# Substitutions in a minibinder against holo-[acyl-carrier-protein] synthase

The surface that this minibinder covered on bacterial holo-[acyl-carrier-protein] synthase was mostly helical: an aromatic patch bordered by arginines, with a tryptophan-bearing loop and a few strand residues alongside. All structures and binding effects described here were inferred by computation, and none was measured.

Target sequence: MIVGTGIDIVETARIRQALERHGERFCRRVCSSGEISYCEKFKNKGERYAARFAAKEAAFKALGTGWREGVRWLDVEVIHQPSGKPELVLSGRAAEVARKLGVTRTAVSISHADHYVVAQVIFESDD

Starting binder, 89 residues: SEEEKRKAKYMKILEGIQARLEATLKAEGNAEALGKIQAVIEMTEESGELEDAILFLSIFMIMVSDTMKSEKVKALIREYDRAIDEYLQ

Computed backbone of the complex, before any changes:
């Protein structure tokens, strides 16, 4: 059963501007050290950071939580399977909310365009 | 010091933009964006640091700027962009 869905679109220029203005301060507020290490491997790292931002926003929407309810950006981590397929890892308050909703499976899909990144998140229960 | 005076100047400017964003979003009935700017205001007050105010408002702009149709909000985003570019020079 689908128990939550979320979608978010992010303009990559806004992410590049945040990286330029704030540097590591932005990265550390939004991304884990593992996510930072992954994004920094790419010449188009702004697009990679935008993907993380969009995926985290989509996840918050799928949980039905506001930013203020104790759910933090770092509670949602994007990792990659050996195939390159993205996967979400929930921790902290986000994991608590997901558990209460009966979430047992998560899915994330990310699409890129010249100026935008779109992420979709689906949370499923066993029933 | 002159740097402390400069930080106080820009903190006042950013707090003004935050308050005007809140008032505008409330008047326009945008509950989602209103909740986000209210969180930015609270976190800014708790921190008291200009650099955090800048960061929190930048994150807010990322969250809302791509889907925002309000010309009043877009104008405030441009005011923010101008002010921050001036400060960070």
């Amino acid at each position: 059963m689908i128990v939550g869905t979320g979608i978010d679109i992010v303009e990559t220029a806004r992410i590049r501007q945040a990286l330029e203005r704030h540097g590591e301060r932005f990265c550390r507020r939004v991304c884990s050290s593992g996510e930072i290490s992954y994004c920094e491997k790419f010449k188009n790292k702004g697009e990679r950071y935008a993907a993380r931002f969009a995926a985290k926003e989509a996840a918050f929407k799928a949980l039905g939580t506001g930013w203020r309810e104790g759910v933090r950006w770092l509670d949602v981590e994007v990792i990659h399977q050996p195939s390159g397929k993205p996967e979400l890892v929930l921790s902290g308050r986000a994991a608590e909310v997901a558990r209460k909703l009966g979430v047992t499976r998560t899915a994330v899909s990310i699409s890129h365009a010249d100026h935008y990144v779109v992420a979709q998140v689906i949370f499923e229960s066993d029933d | 010091s002159e740097e402390e005076k400069r930080k106080a100047k820009y903190m006042k400017i950013l707090e003004g933009i935050q308050a005007r964003l809140e008032a505008t979003l409330k008047a326009e009935g945008n509950a989602e964006a209103l909740g986000k700017i209210q969180a930015v205001i609270e976190m800014t007050e708790e921190s008291g640091e200009l650099e955090d105010a800048i960061l929190f408002l930048s994150i807010f702009m990322i969250m809302v700027s791509d889907t925002m149709k309000s010309e009043k909000v877009k104008a405030l985003i441009r005011e923010y962009d101008r002010a921050i570019d001036e400060y960070l020079q």

The binder's third helix lay across the target's F26, F53, W67 and W73. Its second helix also met W67, and its fourth faced the target's R14 and R21. Each mutant was built on and compared with the reference, meaning the best design up to that point.

## 1. D52W+D66Y

Predicted affinity after D52W+D66Y stood below that of the reference. Binder D52 had formed a salt bridge with target R25, whereas the tryptophan only grazed target R29. Binder D66 had rested against the target's V10, E11 and Y116 and hydrogen-bonded to the E11 backbone; tyrosine lay against I9 and Y116 without that bond. Either lost polar interaction could have mattered, and the pair was dropped.

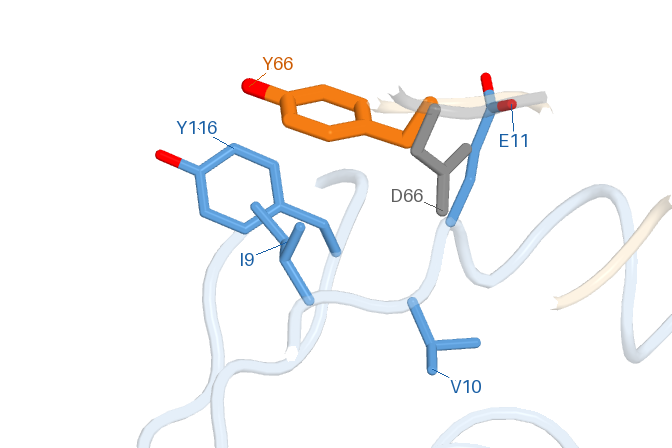
D66Y is shown with target I9, V10, E11 and Y116, with the old side chain gray, the new one orange and target residues blue. These views use one predicted model apiece and draw its polar contacts as dashes; some don't hold up in repeat predictions, and the text doesn't count them.

## 2. E51W+L55W

E51W+L55W was predicted to render the binder far less potent than the reference. Binder L55 had nestled among the target's H22, R25, F26 and R29, while E51 only brushed R25. The mutant could not be placed reliably on the target, so its contacts were unknown. Crowding by the bulky rings was a plausible cause.

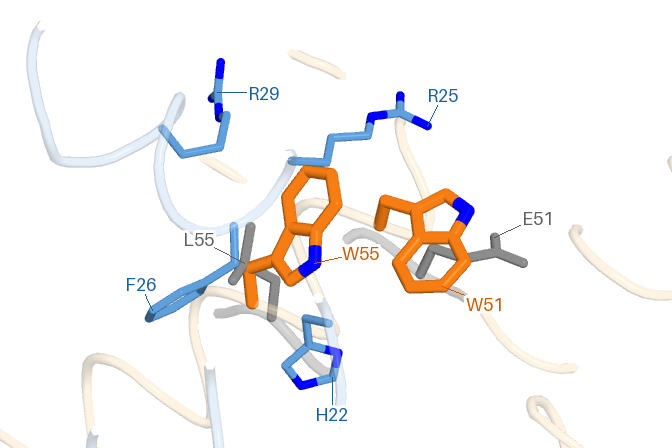
L55W and E51W are shown with target H22, R25, F26 and R29.

## 3. L55S

In the L55S mutant, the modelled association with the target was weaker than in the reference. Serine kept the contact with target R29 but gave up H22, R25 and F26, and binder D66 lost its hold on target E11. New contacts elsewhere, including binder S58 against target F26, apparently did not make up for the missing hydrophobic bulk.

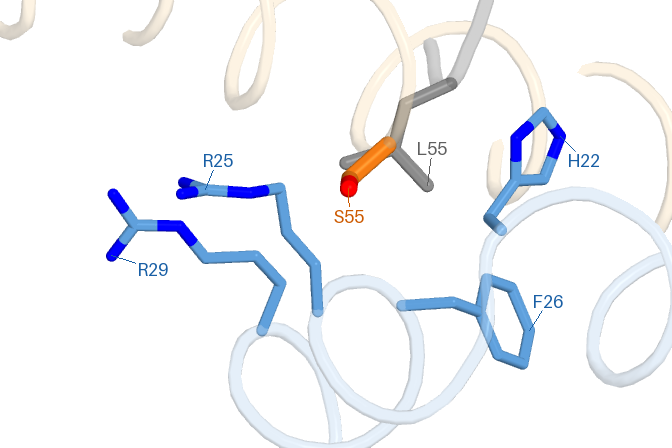
L55S is shown with target H22, R25, F26 and R29.

## 4. E51I

When E51I was put into the binder, predicted affinity fell. Isoleucine settled against target R25, which glutamate had scarcely reached, but the salt bridge from binder D52 to that arginine disappeared. Binder I54 and F56 also parted from target H22 and R29, respectively. The new contact seemed to come at its neighbors' expense.

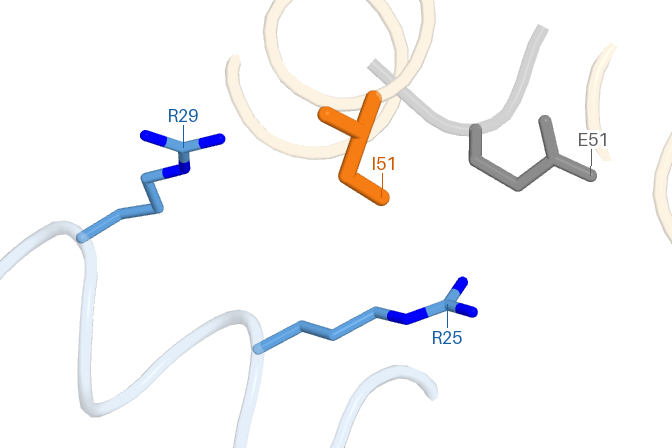
E51I is shown with target R25 and R29.

## 5. E42W

As for E42W, the binder was predicted to bind about as well as before, and the reference stayed. Glutamate had skimmed target R68, and tryptophan merely skimmed target W67, suggesting a peripheral position on the second helix. Binder K36 lost its salt bridge to target E57 with no evident net cost.

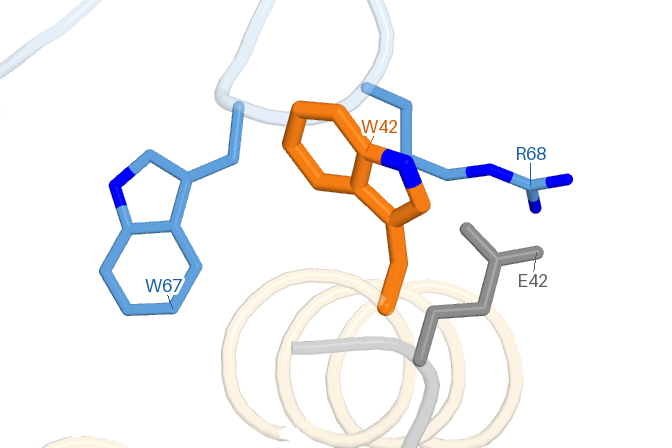
E42W is shown with target W67 and R68.

## 6. D52Q+D81Q

Computed affinity after D52Q+D81Q stood far below that of the reference. Binder D52 had paired with target R25, and D81, on the fourth helix, with target R14 and R21. No dependable arrangement emerged for the mutant. Glutamine can hydrogen-bond but has no charge, so lost attraction to the arginines was a likely cause, though neither substitution was tested alone.

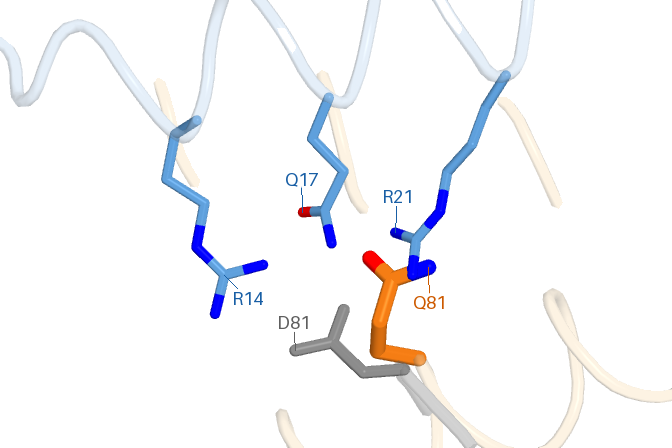
D81Q is shown with target R14, Q17 and R21, with the mutant laid onto the reference's pose.

## 7. L55T

L55T was expected to make the binder less potent than the reference. Threonine retained the leucine's contacts with target F26 and R29 but not those with H22 and R25. Like serine, it was probably too short and polar to fill the space between the aromatic rings and the arginine stems.

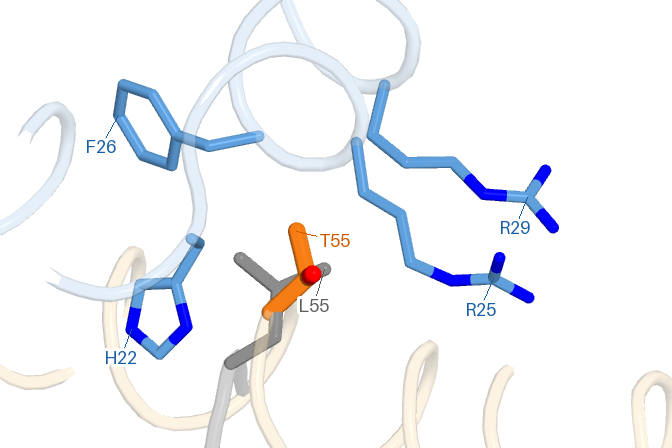
L55T is shown with target H22, R25, F26 and R29.

## 8. L55K

In the L55K mutant, predicted binding was far weaker than in the reference, and the bound geometry was uncertain. Lysine would have put a positive charge where leucine had sat against target F26, R25 and R29. Repulsion and the cost of burying a charge could explain why it fared worse than the small neutral residues.

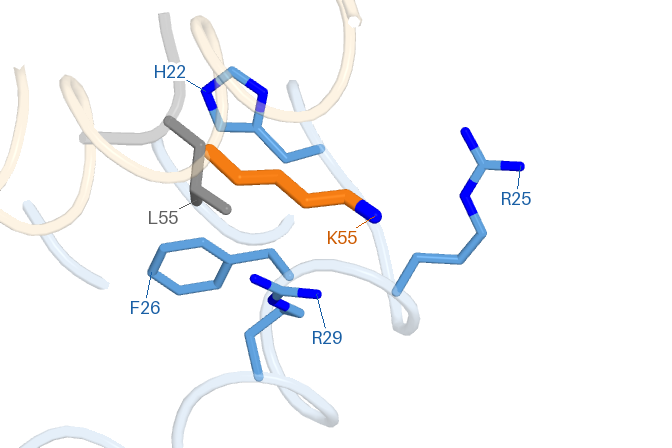
L55K is shown with target H22, R25, F26 and R29.

## 9. L55R+I84K

When L55R+I84K went into the binder, computed affinity fell sharply. Both substitutions put positive charge where a hydrophobic residue had leaned on target arginines: R25 and R29 for binder L55, and R21 for I84. The mutant had no trustworthy placement. The result echoed L55K, leaving the effect of I84K itself unknown.

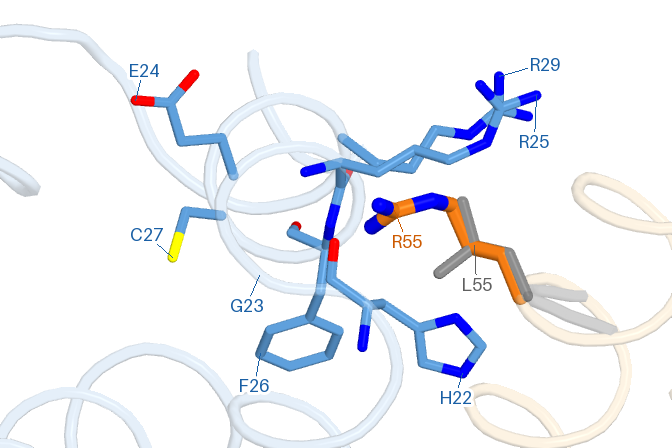
L55R is shown with target H22, G23, E24, R25, F26, C27 and R29, with the mutant laid onto the reference's pose.

## 10. I59V

With I59V, the binder ended up binding worse in the prediction. Binder I59, midway along the third helix, had touched the target's F26, F53, W67 and W73. Valine, shorter by one carbon, kept the others but no longer reached F26, suggesting that this aromatic pocket needed to be well filled.

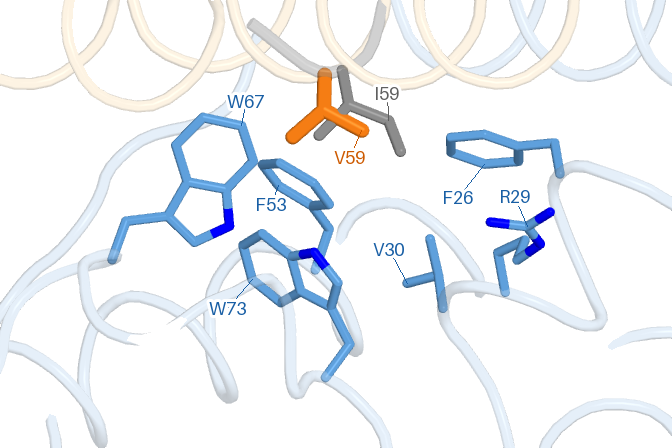
I59V is shown with target F26, R29, V30, F53, W67 and W73.

## 11. I59K

Predicted affinity after I59K stood far below that of the reference, which was still the starting design. No reliable complex was obtained from which to read new contacts. Isoleucine had suited the target's aromatic pocket, whereas lysine would presumably have paid heavily to shed water from its charged tip there.

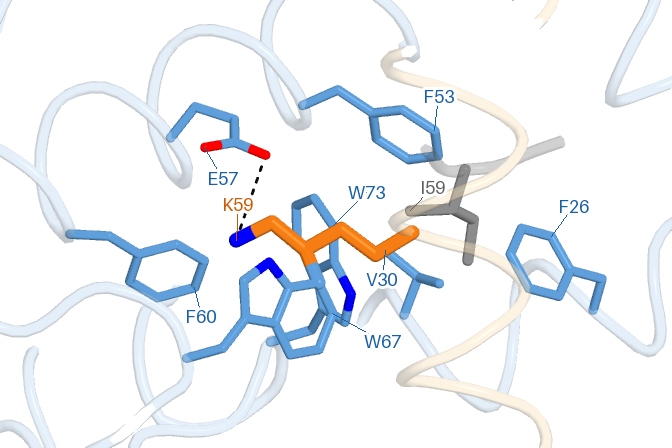
I59K is shown with target F26, V30, F53, E57, F60, W67 and W73.

## 12. M61V

M61V was predicted to render the binder more potent than the reference. Methionine at this third-helix position had made no consistent contact, while valine rested against target R14. An arginine has a hydrocarbon stem as well as a charged tip, and a compact nonpolar neighbor may have taken advantage of that. This mutant became the reference.

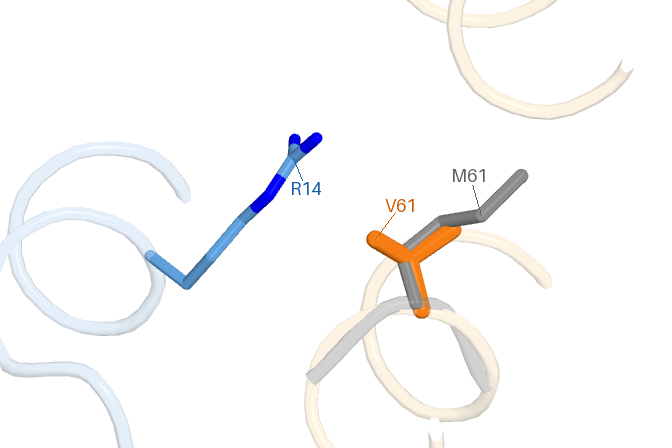
M61V is shown with target R14.

## 13. I54M

In the I54M mutant, modelled binding was far stronger than in the reference. Binder I54, early in the third helix, had pressed against target H22, yet methionine hardly touched it. The contacts therefore did not explain the gain. I54M was carried forward alongside M61V.

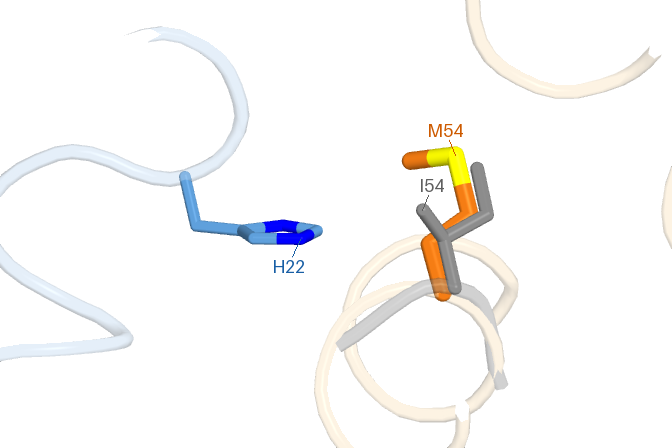
I54M is shown with target H22.

## 14. M54T+D66P

When M54T+D66P was introduced, predicted affinity rose. Threonine, like methionine, made only glancing contact with target H22. In the loop after the third helix, binder D66 had hydrogen-bonded to the backbone of target E11 while sitting near its negative side chain. Proline instead lay against the target's I9, V10 and E11, and binder S65 gained a hydrogen bond to E11.

Relief of charge repulsion together with a closer fit may have helped, although neither substitution could be credited alone. Both entered the reference.

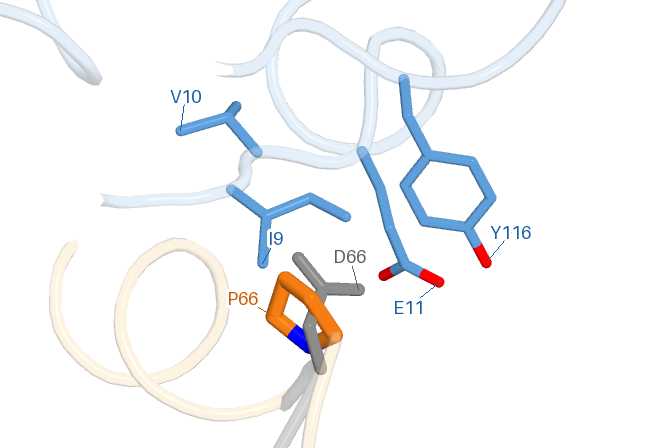
D66P is shown with target I9, V10, E11 and Y116.

## 15. E51Q+D85T

As for E51Q+D85T, the binder was computed to bind far worse. In the reference, binder E51 had made a backbone hydrogen bond with target R25, which glutamine only brushed. On the fourth helix, the salt bridge from D85 to target R21 gave way to a hydrogen bond from threonine. Binder V40 and M43 also came off target W67, and S58 stopped packing against target H22. Removing negative charge near the arginines may have loosened the wider interface, and the pair was dropped.

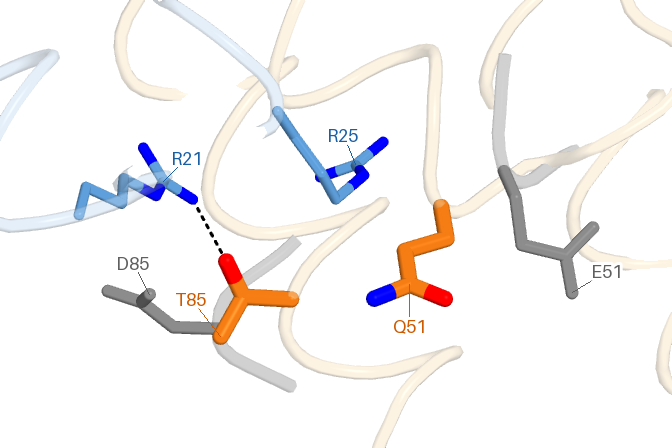
D85T and E51Q are shown with target R21 and R25, with the old binder laid onto the new pose.

## 16. A39G+M43R

Predicted affinity after A39G+M43R stood about level with that of the reference. On the second helix, A39 had lacked a steady contact, and glycine only grazed target W67 and R68. Arginine preserved the contact of binder M43 with W67 and added a hydrogen bond to its backbone, but came close to the positive target R29. These effects may have cancelled, and the pair was not kept.

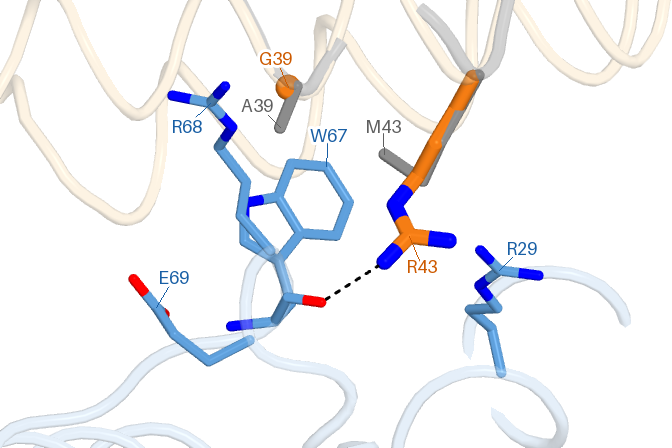
M43R and A39G are shown with target R29, W67, R68 and E69.

## The final design and the target's preferences

The best design was mutant 14, which differed from the start by I54T+M61V+D66P. It was predicted to bind far better than the start, with a confidently modelled interface.

Final sequence: SEEEKRKAKYMKILEGIQARLEATLKAEGNAEALGKIQAVIEMTEESGELEDATLFLSIFVIMVSPTMKSEKVKALIREYDRAIDEYLQ

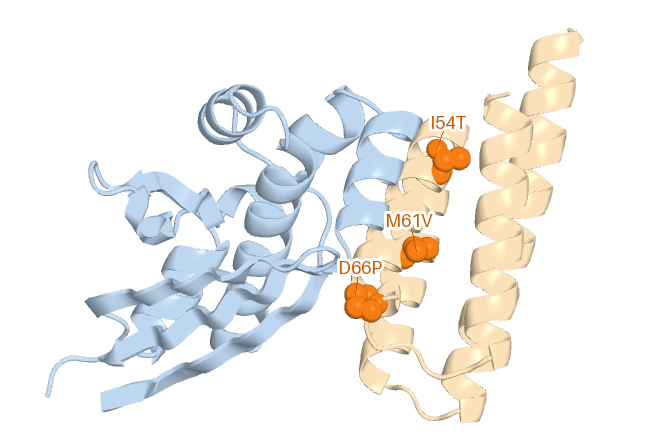
The whole final complex is shown with the target pale blue, the binder pale orange and the side chains that differ from the start as orange spheres.

The predictions favored a hydrophobic face on the binder's third helix, with leucine at 55 and isoleucine at 59. Binder I62 and M63 covered more of the aromatic patch, though neither was varied, and V40 and M43 lay against target W67. Toward the edge, the predictions favored valine at 61 beside target R14 and, as a pair, threonine at 54 with proline at 66, the latter against the target's strand.

Around that core, they favored keeping acidic residues near the target's arginines: binder E51 and D52 toward R25, D81 toward R14 and R21, and D85 toward R21. Most of that evidence came from paired substitutions. The changes to avoid were smaller side chains at 55 or 59, tryptophans at 51 and 55 together, loss of those acidic charges, and especially positive charge at 55 or 59.